# Designing a minibinder for a Clostridium flagellar brake protein

Our target is a flagellar brake protein from Clostridium. The site we are looking at combines a helical stretch near the end of the chain with neighbouring strands and loops, and it mixes hydrophobic and charged side chains.

The target sequence: MAKTNLKINTKIELMTEDGLFKSVVQDIQDGLMYINIPIGMEGPLPLQVGKTIDFNYFVEKVGYFNCSSRVLKKVNENNIPMYMVTLPKDEIKIQRRNFVRVETIEHAFYSILEEEKWKRAIMLDLSGGGMRIKINEEIELGKKLRVNIIQDDEKIQILGEIIRLESTEGLVKDERIYGVSFDDMNEFKRDKIIKKVFALIQKQRRLV

Our starting binder, 80 residues with three helices: SAEERNRQAVESTGRALDPLEPIRGRLRARAAKGRLSPGDAAANRADRKLLRRVAFATYKELRSLGFQYNAKVFMHVYSN

Co-folded model of the target and the binder:
Amino acid sequence: MAKTNLKINTKIELMTEDGLFKSVVQDIQDGLMYINIPIGMEGPLPLQVGKTIDFNYFVEKVGYFNCSSRVLKKVNENNIPMYMVTLPKDEIKIQRRNFVRVETIEHAFYSILEEEKWKRAIMLDLSGGGMRIKINEEIELGKKLRVNIIQDDEKIQILGEIIRLESTEGLVKDERIYGVSFDDMNEFKRDKIIKKVFALIQKQRRLV
Amino acid sequence: SAEERNRQAVESTGRALDPLEPIRGRLRARAAKGRLSPGDAAANRADRKLLRRVAFATYKELRSLGFQYNAKVFMHVYSN
Repeated sequence: MAKTNLKINTKIELMTEDGLFKSVVQDIQDGLMYINIPIGMEGPLPLQVGKTIDFNYFVEKVGYFNCSSRVLKKVNENNIPMYMVTLPKDEIKIQRRNFVRVETIEHAFYSILEEEKWKRAIMLDLSGGGMRIKINEEIELGKKLRVNIIQDDEKIQILGEIIRLESTEGLVKDERIYGVSFDDMNEFKRDKIIKKVFALIQKQRRLV
Repeated sequence: SAEERNRQAVESTGRALDPLEPIRGRLRARAAKGRLSPGDAAANRADRKLLRRVAFATYKELRSLGFQYNAKVFMHVYSN
């Protein structure tokens, strides 16, 4: 018995070494799934019979999932070419906010929301969803702040909230380390933060 | 543990991304010429395909460790 959330009209994304391709589930019958020819930035992706395709899909109010199918046959329905593939037997639910976190030591600047003064901080780690900062003042948990970090001479301004105070053991007087959770943001800004994280990973490897 | 998975993700990401800078360096060097030969255009196309392959490998590695990103955004980031 299949344990997936796939249904007719589900949009799927194929992640391949040739790029990202999109398709749609047109029909599901007798343990088989029929999908459109995948289309990417450079045009259609011909699938090879016998190959396994790896894809993701989203179901509103349920989640984002990964599964795979084996390509069984290319078929035509009403002069519309499709692939007949196996219906996946299981799926993995994707945690879209599980971000890689990189440790670093970089200058940053912060301003408590509704204040106009920017103050210096040291960024101690960064992920797509948050950061740790070292600062020289006490800030109440739950306080909103703006943080500026730099990537390729471009400032990235991030709204966030103080959610955690770490132990002050081993710190200089008046230093505090806070965990900051980033507010919801558009995907373009999140992309910049993720680029920074991976750039830091690359930089640290080159310094070895 | 979550810390161990993250450490593995950082190391795996770094290894997968190691080829990225040489590829980007070649693309930048050819762009600096101003005029691209047909051979340069073919080399650019090949190098952009390699960038996509690096992105794909990195995405799959992170997914195997429980770190899932928006696939469209991730691939776009690394195809430059």

The structures and binding effects that follow may look convincing, but all are computed, not measured. Each variant is made from, and compared with, the best design so far, which we call the template. Changes are always in the binder.

## 1. M75→F

We begin in helix 3 with M75→F, which is predicted to be strongly deleterious. Methionine rests against the target's G19, and with phenylalanine no reliable binding pose emerges. A flexible chain may fit beside this loop where a rigid ring cannot. We keep the starting design.

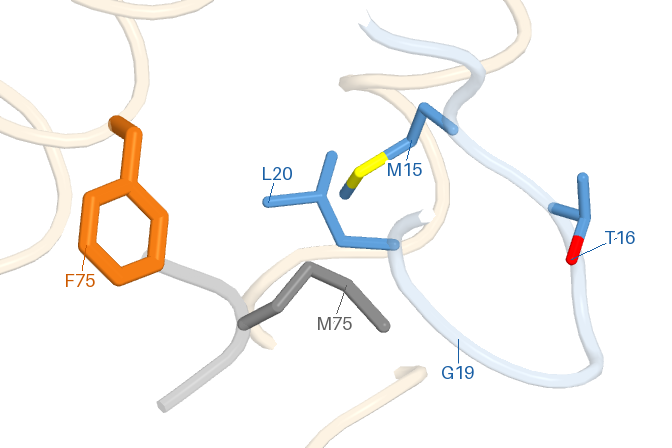
M75→F laid onto the template's pose, with the old side chain gray, the new one orange, and target residues M15, T16, G19 and L20 blue. Each close-up shows one of several predicted models, with close polar atoms joined by dashes; the discussion ignores those that don't recur across predictions.

## 2. L17→N

With L17→N, in helix 1, predicted affinity falls sharply. Leucine lies against the target's F198 and Q202, whereas the asparagine variant cannot be placed with confidence. A polar amide is probably a poor partner for the ring of F198, and asparagine also favors helices less. Leucine stays.

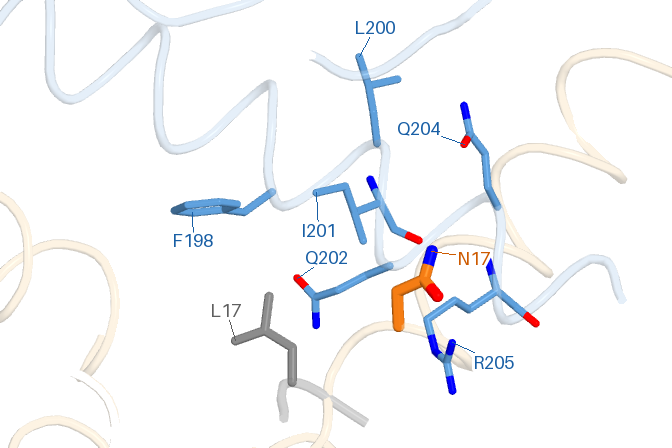
L17→N laid onto the template's pose, near target residues F198, I201, Q202 and R205.

## 3. G14→W

G14→W, also in helix 1, comes out ahead in the prediction. Glycine offers just a backbone hydrogen bond to the target's R205. Tryptophan leans on the target's I201 and R205 and hydrogen-bonds to the I201 backbone.

Around it, binder L17 moves from target F198 to R205, binder R24 gains a hydrogen bond to target Q202, and binder E11 loses its salt bridge to R205. The benefit may come from covering more surface, from replacing a helix-weakening glycine, or both. This becomes the template.

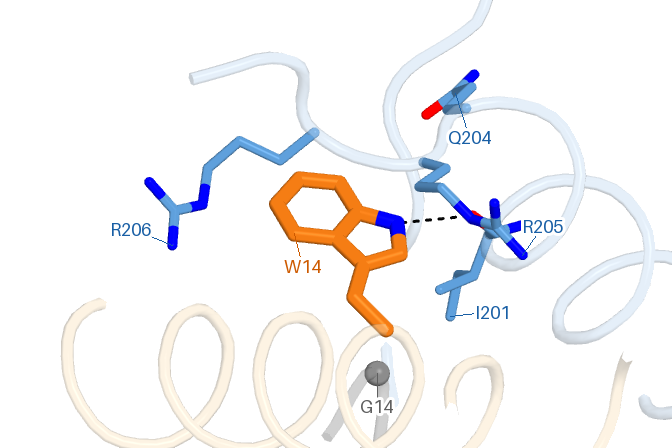
G14→W with target residues I201, Q204, R205 and R206.

## 4. L62→D

In helix 2, L62→D is predicted to diminish binding greatly. Leucine contacts the target's F198, and with aspartate the pose becomes uncertain. The likely problem is the cost of stripping water from a charge beside a hydrophobic ring. We drop the change.

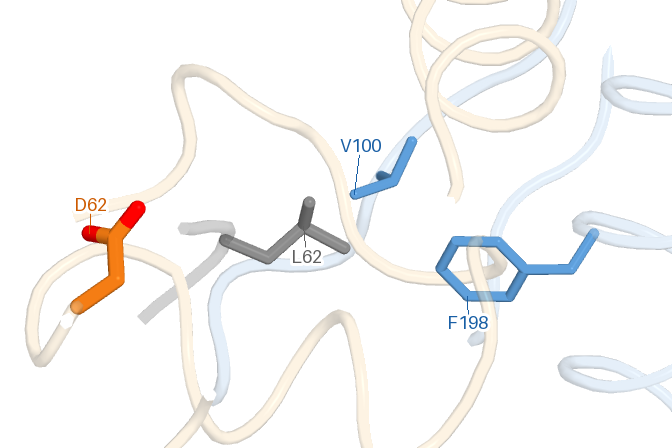
L62→D laid onto the template's pose, near target residues V100 and F198.

## 5. K72→I

Back in helix 3, K72→I is predicted to boost binding greatly. Lysine touches the target's L20. With isoleucine the binder shifts its pose, and the new side chain settles among the target's M15, Y64 and I94. That hydrophobic cluster plausibly suits a branched hydrocarbon better than a charged chain.

Other contacts move too. Binder R48 gains a salt bridge to target E42, for example, while binder R24 and L62 leave target Q202 and F198, respectively. We take this variant as the template.

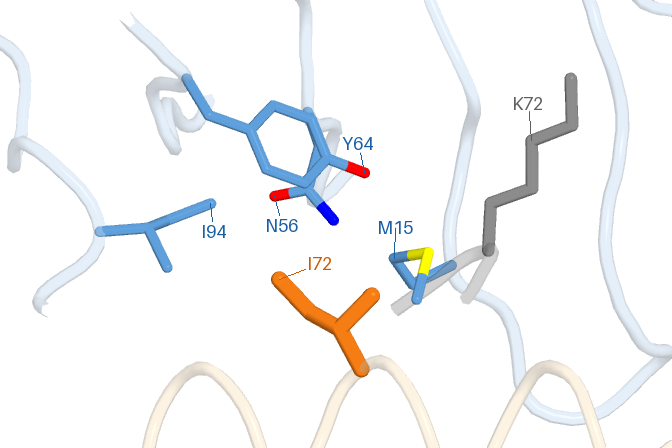
K72→I with the old binder laid onto the new pose, among target residues M15, N56, Y64 and I94.

## 6. N6→Q and W14→A

Together, N6→Q and W14→A in helix 1 are predicted to be neutral. Glutamine keeps asparagine's contacts with the target's R101, and adds packing against V100 and a hydrogen bond to the F99 backbone. Alanine retains tryptophan's contact with target R205 but gives up I201. A gain may offset a loss, or the large ring may be dispensable. The template stands.

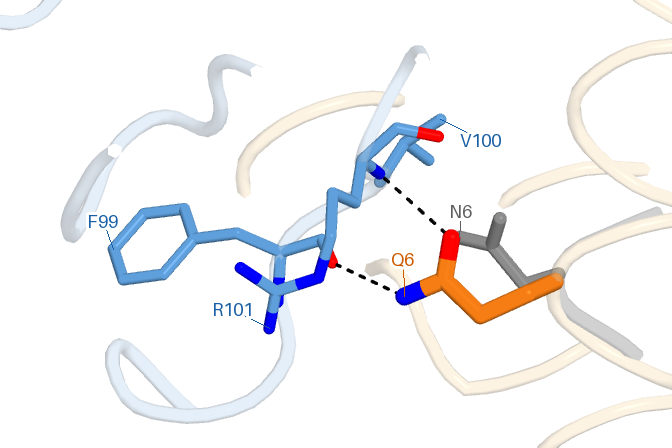
N6→Q with target residues F99, V100 and R101.

## 7. F67→Y and Y69→R

Predicted affinity holds about steady with F67→Y, in the loop before helix 3, and Y69→R, within that helix. Either ring at 67 lies along the target's N98, F99 and V100. At 69, arginine turns tyrosine's hydrogen bonds with target E187 and D191 into salt bridges, while still touching I94 and I194. Each replacement seems able to do much the same job as the original. Neither is carried forward.

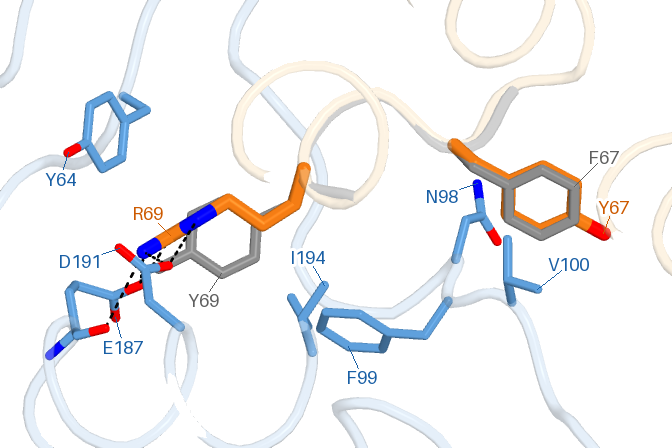
F67→Y and Y69→R with target residues N98, F99, V100, E187, D191 and I194.

## 8. A46→R

A46→R, in helix 2, comes out level in the prediction. Neither side chain makes a lasting contact with the target, so the added charge presumably has no partner there. We keep alanine.

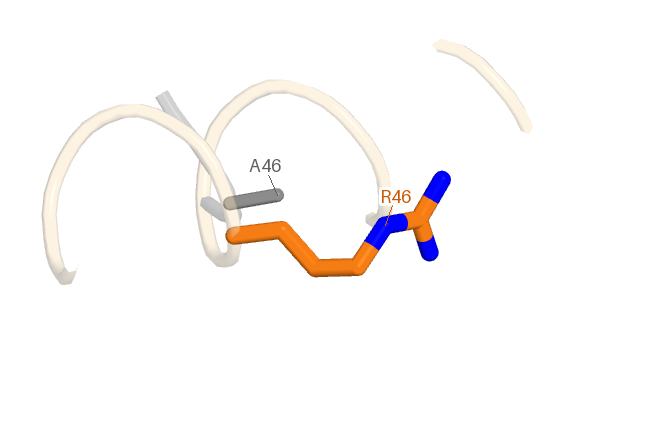
A46→R, with no target residue close enough to be drawn.

## 9. F56→N and Q68→K

The variant carrying F56→N and Q68→K is predicted to bind far worse, and it has no dependable pose. In the template, F56 in helix 2 covers the target's M15, T16 and E17, while Q68 in helix 3 touches target I94 and hydrogen-bonds to the Q95 backbone. Losing the ring could be costly, as could disturbing that bond, and we cannot separate the two. Both changes are discarded.

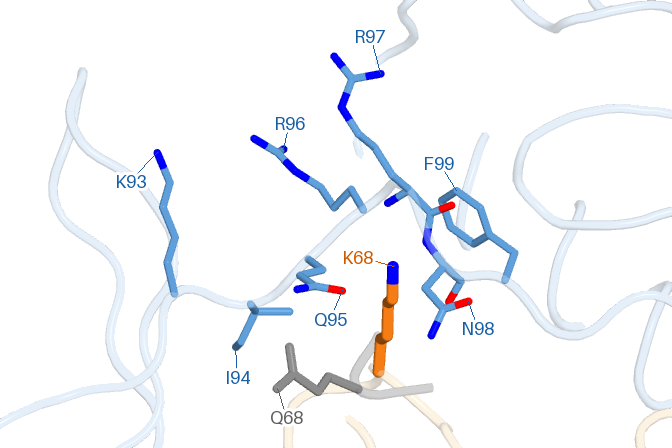
Q68→K laid onto the template's pose, beside target residues K93 through F99.

## 10. N70→D and H76→R

Predicted affinity rises with N70→D and H76→R, both in helix 3. Aspartate preserves asparagine's packing and hydrogen bond at the target's V100, and also touches F99 and I194. At 76, histidine hydrogen-bonds to target E13 and rests on L20. Arginine keeps the L20 contact, forms salt bridges with target E13, E187 and D191, and hydrogen-bonds to Y64.

A long, positive side chain among those acids is an appealing explanation, but the changes arrive together, so the credit belongs to the pair. Both enter the template.

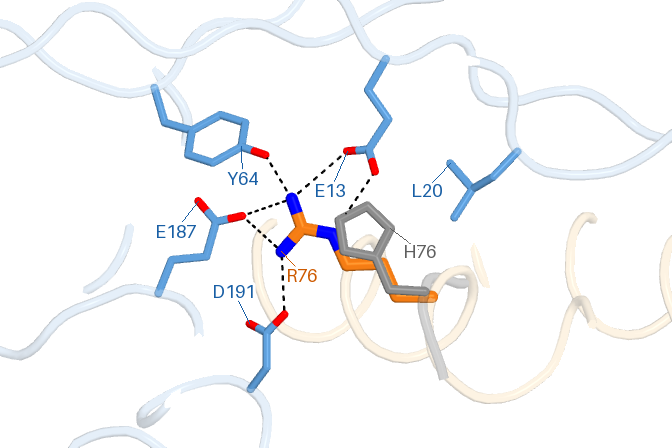
H76→R with target residues E13, L20, Y64, E187 and D191.

## 11. R52→K

R52→K, in helix 2, is predicted to be neutral. Like arginine, lysine lies against the target's D18 and G19 and pairs with its E42. Either long, positive side chain appears to serve, and the template keeps arginine.

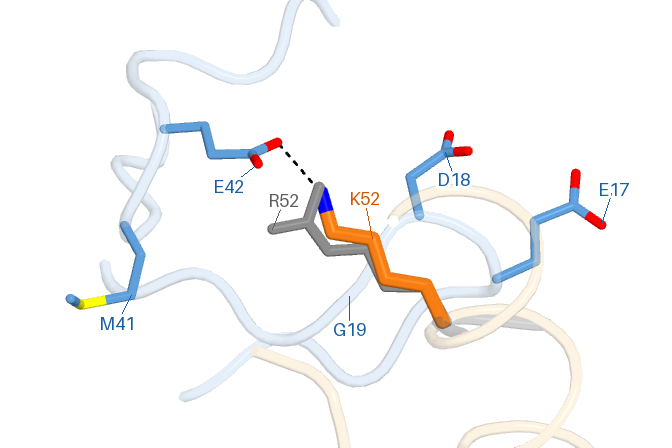
R52→K with target residues E17, D18, G19, M41 and E42.

## 12. F67→E

The loop change F67→E comes out far behind in the prediction. Phenylalanine spans the target's N98, F99 and V100, but the glutamate variant finds no convincing placement. Since tyrosine is tolerated in variant 7, this surface probably prefers a broad ring to a flexible acid. Phenylalanine remains.

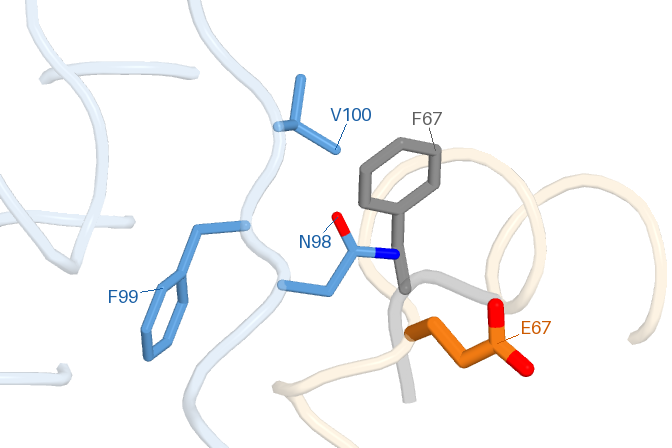
F67→E laid onto the template's pose, beside target residues N98, F99 and V100.

## 13. G66→A and V73→F

Combining G66→A in the loop with V73→F in helix 3 is predicted to be highly deleterious. In the template, the glycine backbone hydrogen-bonds to the target's N98, and valine nestles against its D191, I194 and F198. The variant's pose is too uncertain to read. Alanine might restrict the turn, or phenylalanine might crowd the target's helix. We adopt neither.

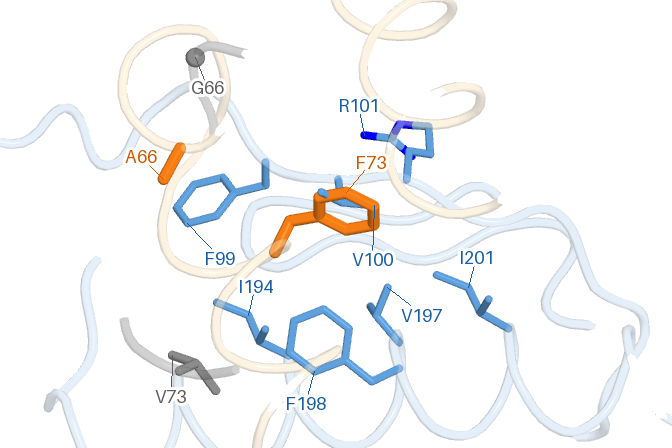
G66→A and V73→F laid onto the template's pose, near target residues F99, V100, I194 and F198.

## 14. Y69→Q

With Y69→Q in helix 3, the design is predicted to bind about as well as the template. Glutamine still touches the target's F99, R190 and I194, but lacks tyrosine's contacts with Y64, R96 and D191. Binder Y59 meanwhile picks up target D54 and N66, which may compensate. As in variant 7, a ring at 69 looks optional. The template is unchanged.

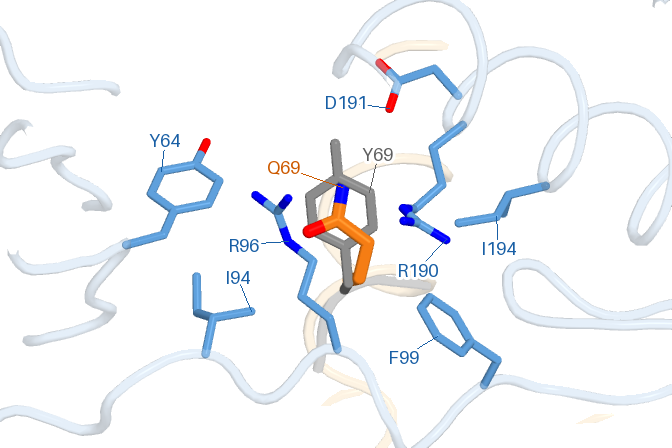
Y69→Q with target residues Y64, R96, F99, R190, D191 and I194.

## 15. D70→E

Next door, D70→E leaves predicted affinity about where it is. Both acids touch the target's F99, V100 and I194 and hydrogen-bond to the V100 backbone. The longer glutamate also reaches target F198, while some contacts elsewhere slip, including binder F67 against target N98. There seems to be room for either length, and we stay with aspartate.

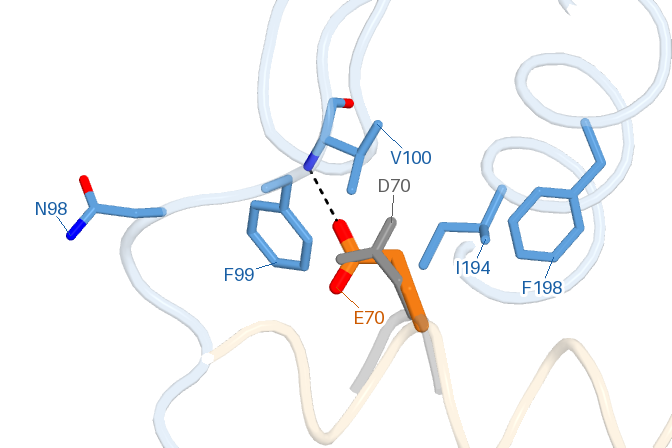
D70→E with target residues N98, F99, V100, I194 and F198.

## 16. D18→W

In the binder's helix 1, D18→W is predicted to be neutral. Aspartate forms a salt bridge with the target's R205, whereas tryptophan finds no stable partner. That bridge may be worth little, as is common near solvent, or a new contact between binder L17 and target F198 may offset its loss. We leave the template alone.

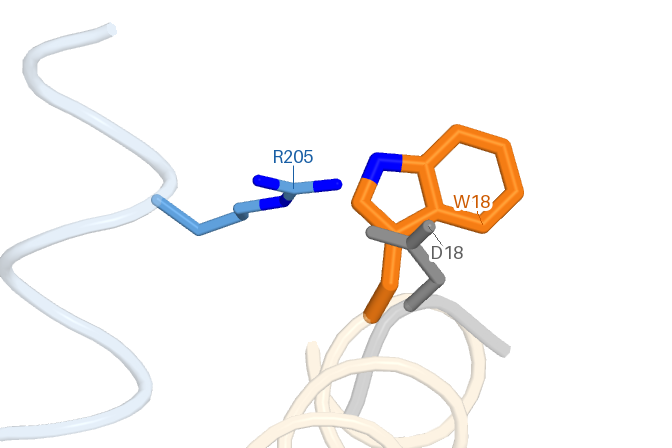
D18→W with target residue R205.

## 17. F74→G and R76→M

Predicted affinity falls steeply with F74→G and R76→M in helix 3. Phenylalanine presses against the target's F198, which glycine hardly reaches. Methionine only grazes target L20 and D191, and arginine's salt bridges and hydrogen bond disappear. Lost packing, lost charge pairing and a floppier helix could all contribute, so we cannot blame one change alone. Both are set aside.

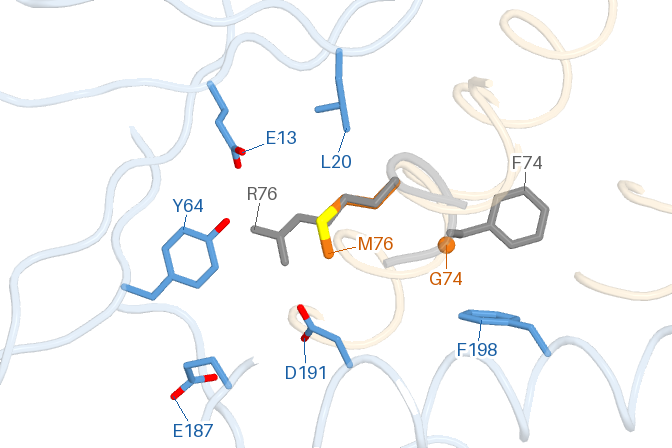
F74→G and R76→M with target residues E13, L20, Y64, E187, D191 and F198.

## The resulting design

The best design overall is variant 10, which carries G14→W, N70→D, K72→I and H76→R. It is predicted to bind far better than the starting design, and its interface is modelled with confidence.

Its sequence: SAEERNRQAVESTWRALDPLEPIRGRLRARAAKGRLSPGDAAANRADRKLLRRVAFATYKELRSLGFQYDAIVFMRVYSN

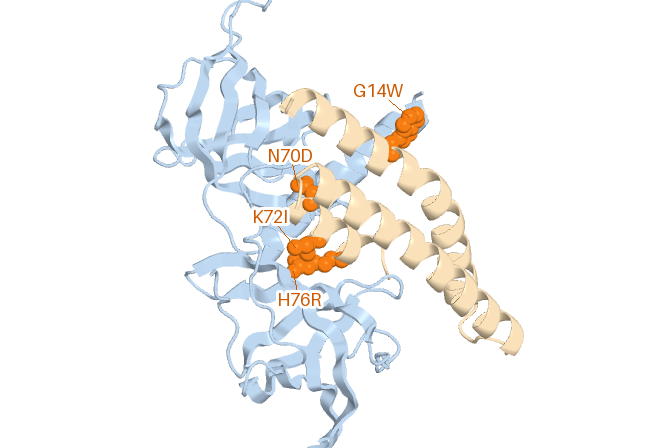
The whole final complex, with the target pale blue, the binder pale orange, and side chains that differ from the start as orange spheres.

## What this target wants from a binder

The predictions favor an interface centred on the binder's helix 3 and the loop leading into it. The clearest lesson is at 72, where hydrophobic isoleucine faces the target's M15, Y64 and I94. They also favor arginine at 76, among the target's E13, E187 and D191, in combination with either acid at 70. At 67, they favor an aromatic ring along target N98 to V100.

Around this core, they favor leucine at 17 and 62, near the target's F198, and flexible methionine at 75. Tryptophan is preferred to glycine at 14, although alanine does about as well when paired with glutamine at 6. Binder F56, G66, Q68, V73 and F74 look worth preserving, with the caution that each is changed only as part of a pair. There is more latitude at binder positions 18, 46 and 69, and either arginine or lysine suits 52.

Finally, the predictions steer us away from polar or charged replacements at 17, 62 and 67 that sacrifice hydrophobic surface, from a rigid ring at 75, and from removing the ring at 74 together with the charge at 76.